# Editing a nanobody against ZapD

An asparagine near the end of a helix sat at the center of our site, with two loops of a nanobody gathered around it. It belonged to the target, the bacterial cell division protein ZapD. Every structure and binding outcome here was computed, and none was measured.

Here is the target: MDNCLFLPSQIKSNVADLVVYEHPLNERIRIFLRLEHLLLQIDRFVPLTDIWSSRAAIYTLLDVTAIFARSDLKTEILKELERHSTSLERIRRQPDVDIEALGAVLERLEQSIHQVYRLEGQIAHKLKKNEFLSAIAQRTSIPGGNCSFDLPQFHHWLNQPHEVRQRQMENWLLELAPVRKAIILLLELVRNSSHPSWEIAKSGLYLKTLDSQTPAQMVRIGLPRETPLFVEVSGNKNRFNIRFLEPVESGRPIQASEDVRFQFTSCIL

And here is the starting nanobody: QVQLVETGGGLVQPGGSLRLSCTASGFTISIYWLTWYRQAPGKQRELVAVIGPLTIKTNYTDSVRGRFTISRDNTKNMVYLQMNSLKPEDTAVYYCNVNNLNSWGQGTQVTVSS

Predicted complex (target, then binder):
């Protein structure tokens, strides 16, 4: 009946200060969430002045580069941007659409498509060709392989002024700016594609069968911050379960014995 | 960097009207679920009104349906709650909220009494 931007028929329950767990339901969303995670880590470390933070930023940048080396994500990102643009254009015909807001989002998608399309070659190709970064990457699989005697050029770089290190890292990240903006926009649309509801996991277990008419891209699970439990999602393409687990000092976490009230969002866009 | 600031509360007589405003910064409100909540003393915070992404469709809790109207202004990045025919039971602190944000401001107090 409604499109993928569903408005709830009933208003439910309170909102609390929540810890949110996101679980991707396909490989594309999994990769986008991983890239977002790594890029947020880089943002945290790049402005910090100590050499160990600069090391962390470099290793995180190498992880980002490795993701782009394994697959052609430029095509996948363009496909997703175009899919959202096409899907949102169909919404224009609906009687209750905010035409101005829709036009603004469609323009953001078009600009992002243009910026990603104009990238020279594969994403991160300049980073992949960087000899300084490549030398460090070759040593990451060796325990302790980044000592000064293994990587004297890296040791020299780490001992330069913080401002020099930060500027160079920021320059290396410029190549990724269009990709970063695209992933942020795509995840923003997916996260807001459905309204959250409150559910109960009987004895710490909740089973969800996927609606074939509204396939989900990811799920979001919220727990009040004080809850002494964490969440694991498992299952197959057609259904999944959510387990609520208590960490223990020694051994595997224990599934909660009590019923657990939690916030649930099935992100369908 | 995401911020929501509520204004427009006050003291009003039964049957009166108030318009609450919520100023958003750090994100574009038009692609988010936008919600007003309220919390009366000694009670749990309850959802009052919702407006969805890219739509003019709204929904309300039964006790305010027909009296309250949620809206947004995309150019000012603001959310509104027009409250008409106010009753003493509408007395509460009112909060605006964006789905997927995990922060609350101080809210704005609405008091309905003679």

Numbering runs sequentially along each chain, without an antibody scheme. That asparagine was ZapD's Asn192. Each round edited the nanobody's parent sequence, meaning the best design so far.

## Round 1: P53A and I56L

We begin in CDR2. Pro53 only grazed ZapD's Leu5 and Asn192, while Ile56 lay against its Asp96 and Asp98 and paired backbones with Asp96.

Relative to the parent sequence, the variant was predicted to bind far worse. No reliable pose emerged. Losing a rigid proline or a β-branched side chain may have loosened the loop, but we could not separate the two.

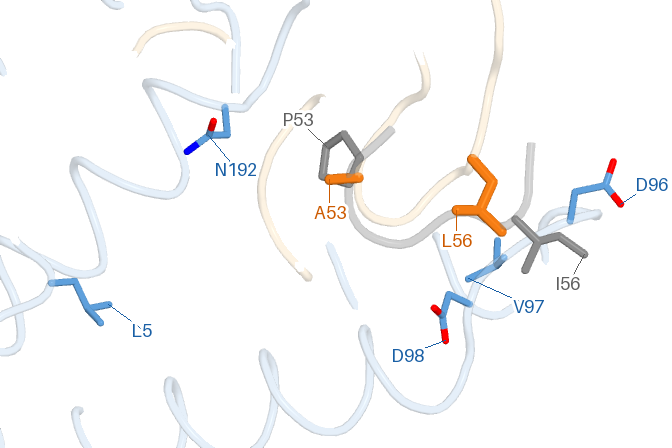
P53A and I56L near ZapD's Asp96, Asp98 and Asn192, with old side chains gray, new ones orange and target residues blue. The close-ups each come from a single predicted structure, whose polar contacts are dashed; only those that persist from model to model count as bonds in the text.

## Round 2: Y32F

In CDR1, Tyr32 hydrogen-bonded to ZapD's Glu188 and rested against both Glu188 and Asn192. Phenylalanine is the same ring without the hydroxyl.

The edit was predicted to be highly detrimental to binding. Phe32 still touched Asn192 but lost Glu188 altogether, suggesting that the hydroxyl tied the ring to that carboxylate.

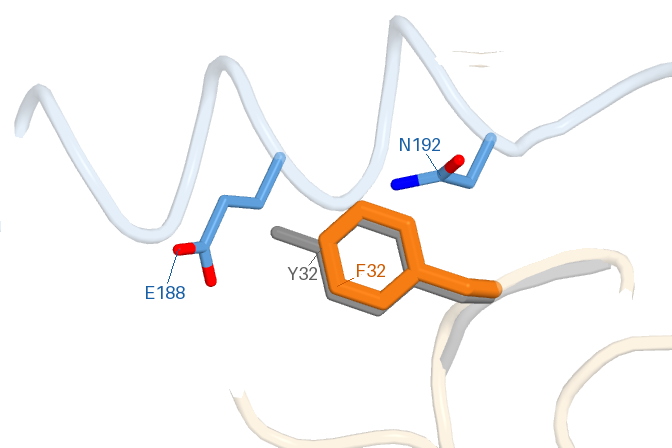
Y32F beside ZapD's Glu188 and Asn192.

## Round 3: L54G and I56K

Leu54 of CDR2 nestled among ZapD's Leu88, Ala101 and Leu102 and paired backbones with Asp98. Ile56 lay along Asp96 and Asp98.

With both edits, modelled binding dropped steeply, and the complex could not be placed with confidence. Glycine would leave a hydrophobic patch uncovered, though the lysine may share the blame.

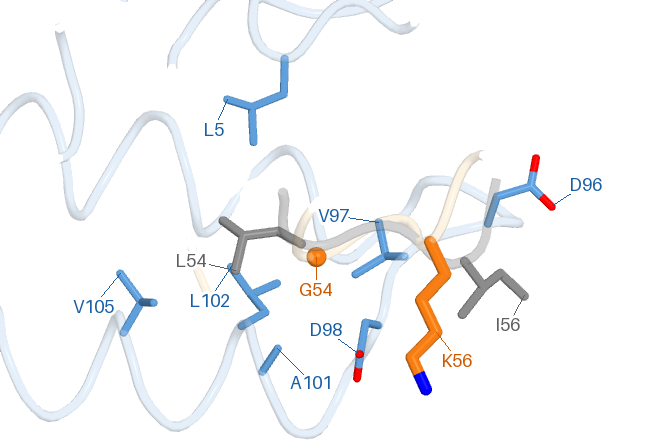
L54G and I56K, laid onto the parent's pose, near ZapD's Asp96, Asp98, Ala101 and Leu102.

## Round 4: Y32S and I56R

These edits replaced the tyrosine bonded to ZapD's Glu188 and the isoleucine beside its Asp96 and Asp98.

So edited, the nanobody was expected to bind less strongly. The pose shifted: Ser32 hydrogen-bonded to Asn192, and Arg56 formed a salt bridge with Asp98. Those gains apparently could not offset the losses, which included position 32's hold on Glu188.

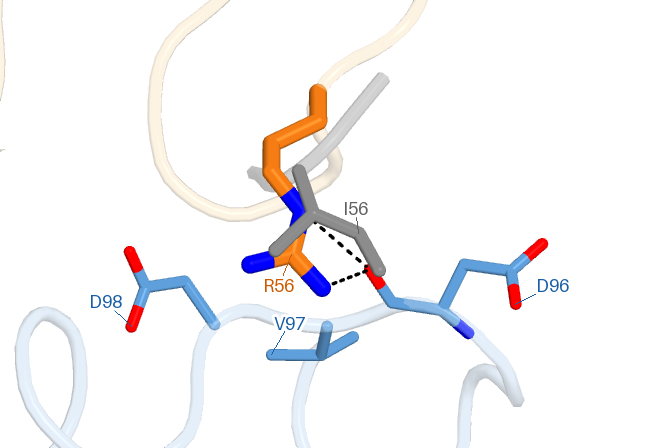
I56R beside ZapD's Asp96, Val97 and Asp98.

## Round 5: N99P

Now to CDR3, where Asn99 leaned on ZapD's Pro196.

The nanobody bearing N99P was predicted to engage the target more tightly, and it became the parent sequence. Pro99 kept the Pro196 contact as the pose shifted, and neighboring Asn100 traded its hydrogen bond to ZapD's Asn192 for one to the backbone of Ser194. Proline may have stiffened the loop while offering Pro196 a nonpolar partner.

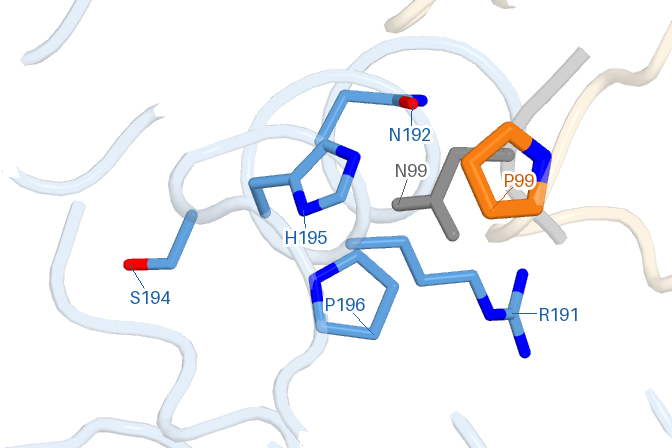
N99P near ZapD's Ser194, His195 and Pro196.

## Round 6: Y32R and N59P

Tyr32 still held ZapD's Glu188 and Asn192, and Asn59 of CDR2 now rested on its Leu5.

Relative to the new parent, predicted binding was far worse. Arg32 made a salt bridge with Glu188 but left Asn192, and Pro59 found no lasting partner. The pose moved, and framework residues Arg72 and Asn74 let go of ZapD's Asp98. The missing ring or a proline-distorted backbone could have been responsible.

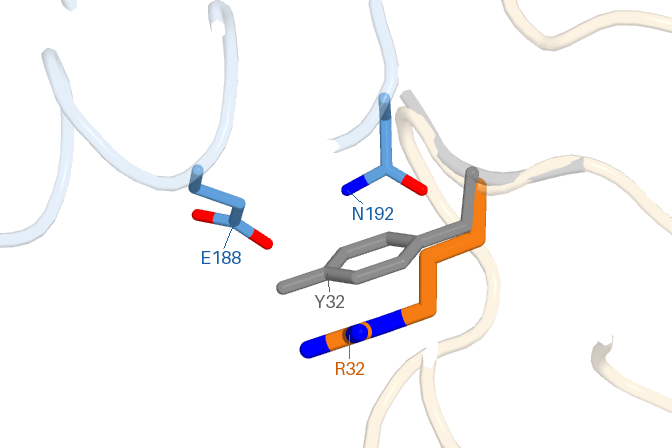
Y32R beside ZapD's Glu188 and Asn192.

## Round 7: T58V

Thr58 of CDR2 only brushed ZapD's Leu5. Valine keeps its shape but removes the hydroxyl.

The edit was computed to be about neutral, so the parent stayed. Val58 made no persistent contact, although Asn100 regained its bond to ZapD's Asn192. This position seemed peripheral.

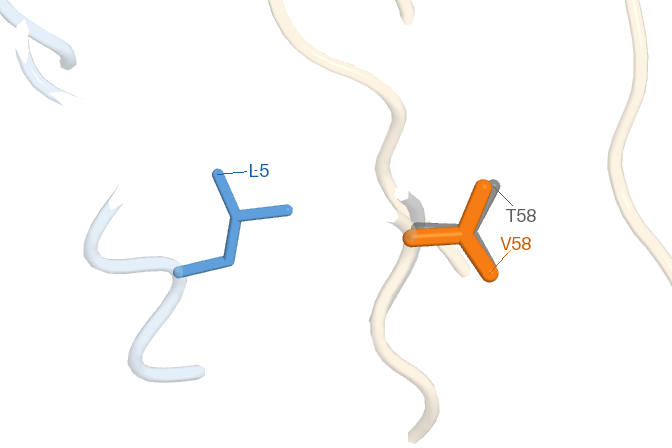
T58V near ZapD's Leu5.

## Round 8: P53R and L54V

Back in the middle of CDR2, Pro53 skimmed ZapD's Asn192, while Leu54 covered Ala101 and Leu102 and paired backbones with Asp98.

We tried the pair, and modelled binding fell sharply, leaving no trustworthy pose. Arginine may have crowded the loop, or valine may have been too short for the patch. Neither position was ever edited alone.

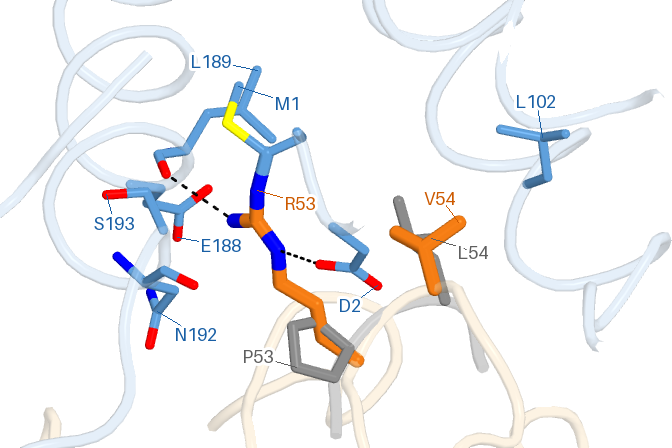
P53R and L54V near ZapD's Leu102, Glu188, Leu189 and Asn192.

## Round 9: I31L and N100S

Ile31 of CDR1 touched ZapD's Val105, Glu188 and Leu189, and its backbone bonded to Asn192. Asn100 of CDR3 reached the backbones of ZapD's Arg191 and Ser194, while its own backbone bonded to Arg220.

With these edits, the nanobody was expected to bind more strongly, and both were carried forward. Leu31 kept Val105 and the Asn192 bond. Ser100 kept Arg220 and now hydrogen-bonded to Asn192, as did the backbone of the nanobody's Trp33. A better fit around Asn192 was a plausible reason, but neither edit could be credited alone.

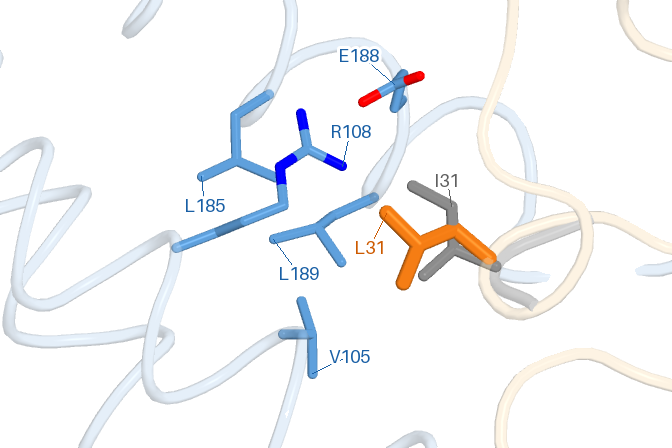
I31L near ZapD's Val105, Glu188 and Leu189.

## Round 10: Y32H and W33S

These edits changed both CDR1 aromatics. Tyr32 held ZapD's Glu188 and Asn192. Trp33 spread over its Leu5, Asn192, Ser194 and His195, hydrogen-bonding to Asn192 and Ser194.

This nanobody was predicted to engage the target far less tightly than the parent, and its pose was uncertain. Shrinking both residues probably removed too much of the central contact surface.

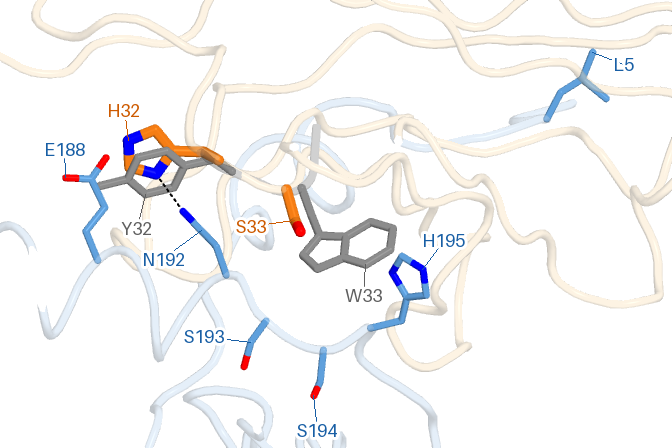
Y32H and W33S near ZapD's Glu188, Asn192, Ser194 and His195.

## Round 11: T28D and I56T

Thr28 of CDR1 made only glancing contact with ZapD's Arg108. Ile56 still lay along Asp96 and Asp98.

Relative to the parent, predicted binding was about the same, and neither edit was kept. Asp28 formed no steady salt bridge, despite the nearby arginine. Thr56 preserved the backbone pairing with Asp96 and added a side-chain bond to that backbone, perhaps offsetting its lost packing.

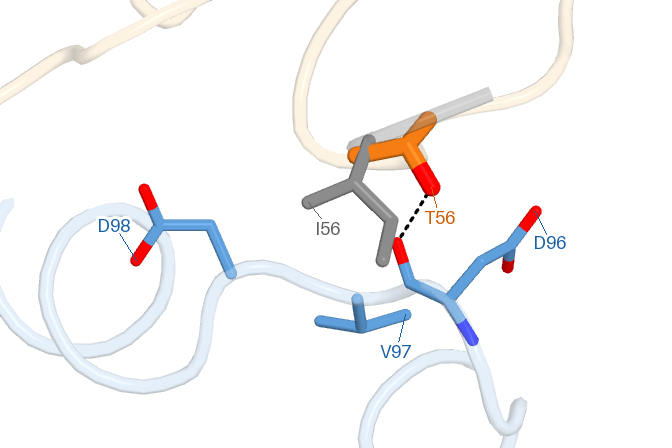
I56T beside ZapD's Asp96, Val97 and Asp98.

## Round 12: L34M and I56T

Leu34 of CDR1 had no regular contact with ZapD, whereas Ile56 touched its Asp96 and Asp98.

The pair was computed to be roughly neutral and was left behind. Met34 stayed off the target, while Thr56 bonded to the Asp96 backbone and touched Asp98. Threonine is β-branched like isoleucine, which may have preserved the loop's shape.

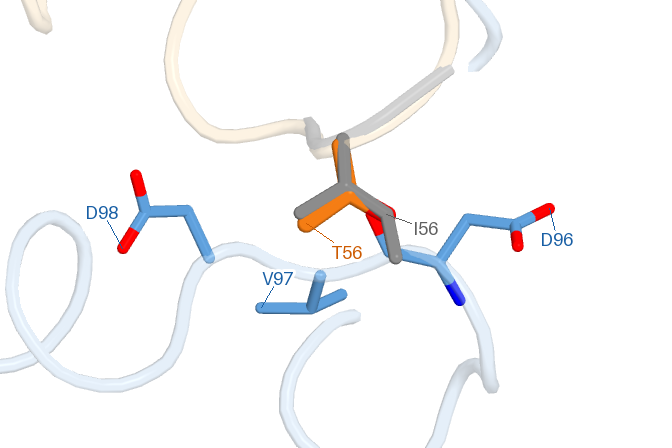
I56T, made alongside L34M, near ZapD's Asp96, Val97 and Asp98.

## Round 13: Y32N

Here an amide replaced the tyrosine that bridged ZapD's Glu188 and Asn192.

Modelled binding dropped, and the parent stayed. In a shifted pose, Asn32 touched and hydrogen-bonded to Asn192 but missed Glu188. No replacement with a reliable pose had engaged both target residues, suggesting that tyrosine's ring and hydroxyl worked together.

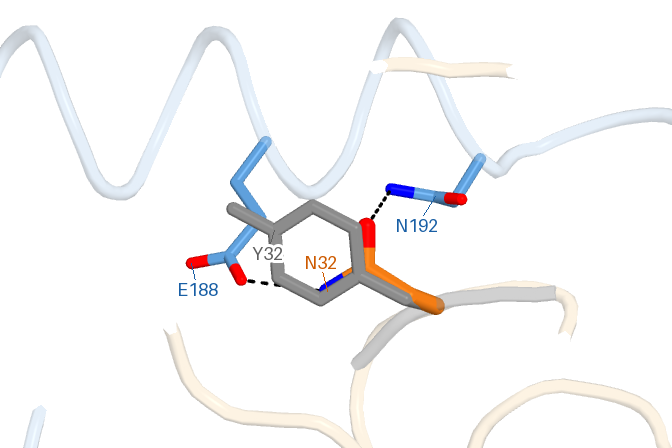
Y32N beside ZapD's Glu188 and Asn192.

## Round 14: L34M

This time Leu34, which lay clear of ZapD, was edited alone.

The variant was expected to bind about as strongly as the parent and was not adopted. Met34 also found no target partner, and a few contacts changed elsewhere. One hydrophobic side chain presumably served as well as the other.

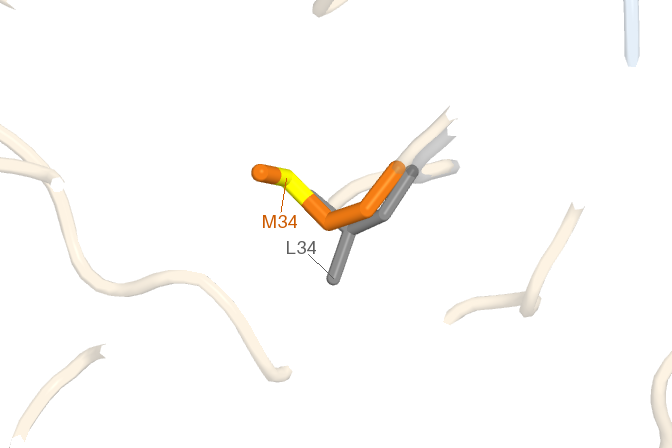
L34M, with no target residue close enough to be drawn.

## Round 15: W33Y

Trp33 covered ZapD's Leu5, Asn192, Ser194 and His195, and its side chain bonded to the backbones of Asn192 and Ser194.

The nanobody bearing W33Y was predicted to engage the target about as tightly as the parent, which we retained. The pose shifted, and Tyr33 lost Leu5 and those side-chain bonds. Yet it kept its own backbone bond to Asn192 and still covered Asn192, Ser194 and His195. An aromatic face seemed to matter more than the indole's hydrogen bonding.

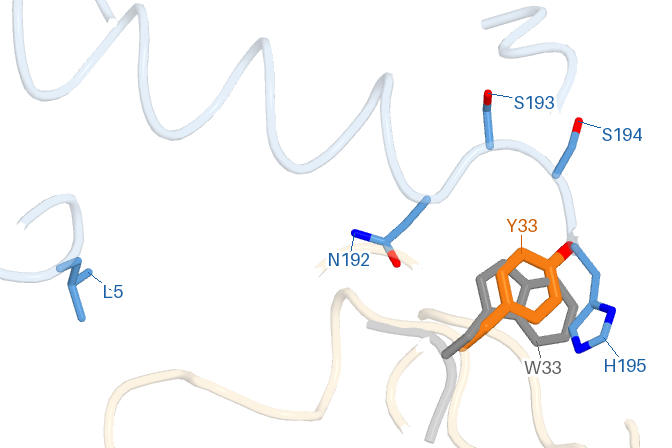
W33Y near ZapD's Asn192, Ser194 and His195.

## Round 16: I56T

Ile56, lying against ZapD's Asp96 and Asp98, was now edited by itself.

Relative to the parent, predicted binding was essentially unchanged, and isoleucine stayed. Thr56 again held the Asp96 backbone through both its main chain and its hydroxyl, but gave up the packing. The exchange appeared to be an even one.

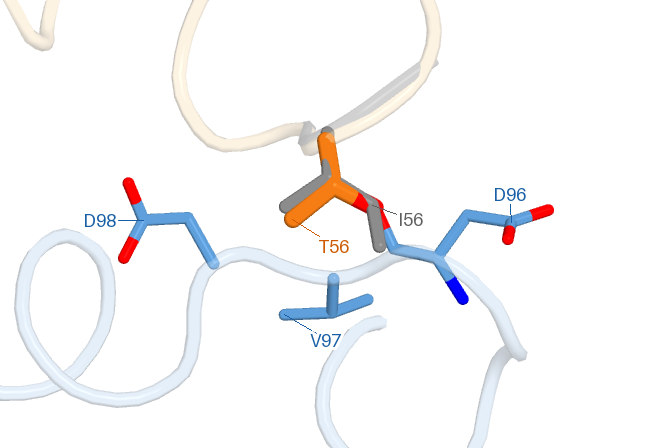
I56T on its own beside ZapD's Asp96, Val97 and Asp98.

## What ZapD asked of a binder

The best design came from round 9 and carried I31L, N99P and N100S. It was predicted to bind far better than the starting nanobody, with a confidently modelled interface.

Here is its sequence: QVQLVETGGGLVQPGGSLRLSCTASGFTISLYWLTWYRQAPGKQRELVAVIGPLTIKTNYTDSVRGRFTISRDNTKNMVYLQMNSLKPEDTAVYYCNVPSLNSWGQGTQVTVSS

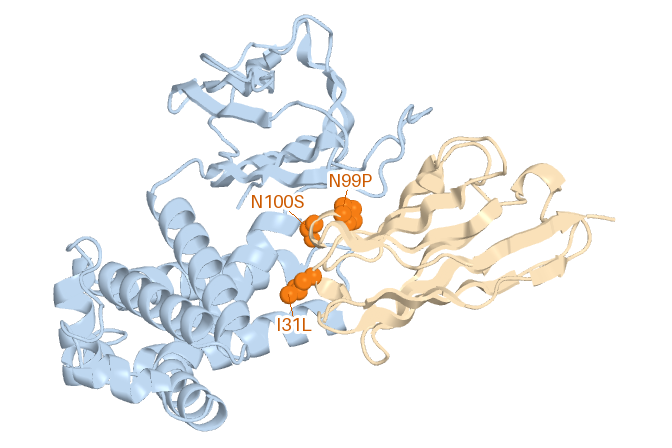
The final complex, with ZapD pale blue, the nanobody pale orange and the side chains that differ from the start as orange spheres.

The predictions favored a binder built around ZapD's Asn192. They called for tyrosine at binder position 32, reaching Glu188 as well, and a large aromatic at 33, either tryptophan or tyrosine. They preferred proline at 99 against ZapD's Pro196. As a pair, they also preferred leucine at 31 against Val105 and serine at 100 bonded to Asn192.

On ZapD's Asp96 to Leu102 stretch, the predictions favored keeping the binder's Pro53 and hydrophobic Leu54, with β-branched isoleucine or threonine at 56, although the evidence against alternatives came from paired edits. Framework residues Arg72 and Asn74 also held ZapD's Asp98 but were never varied.

The edits at binder positions 28, 34 and 58 made little predicted difference. What the predictions warned against was replacing Tyr32, disturbing the middle of CDR2, and counting on a new salt bridge to make up for lost contacts.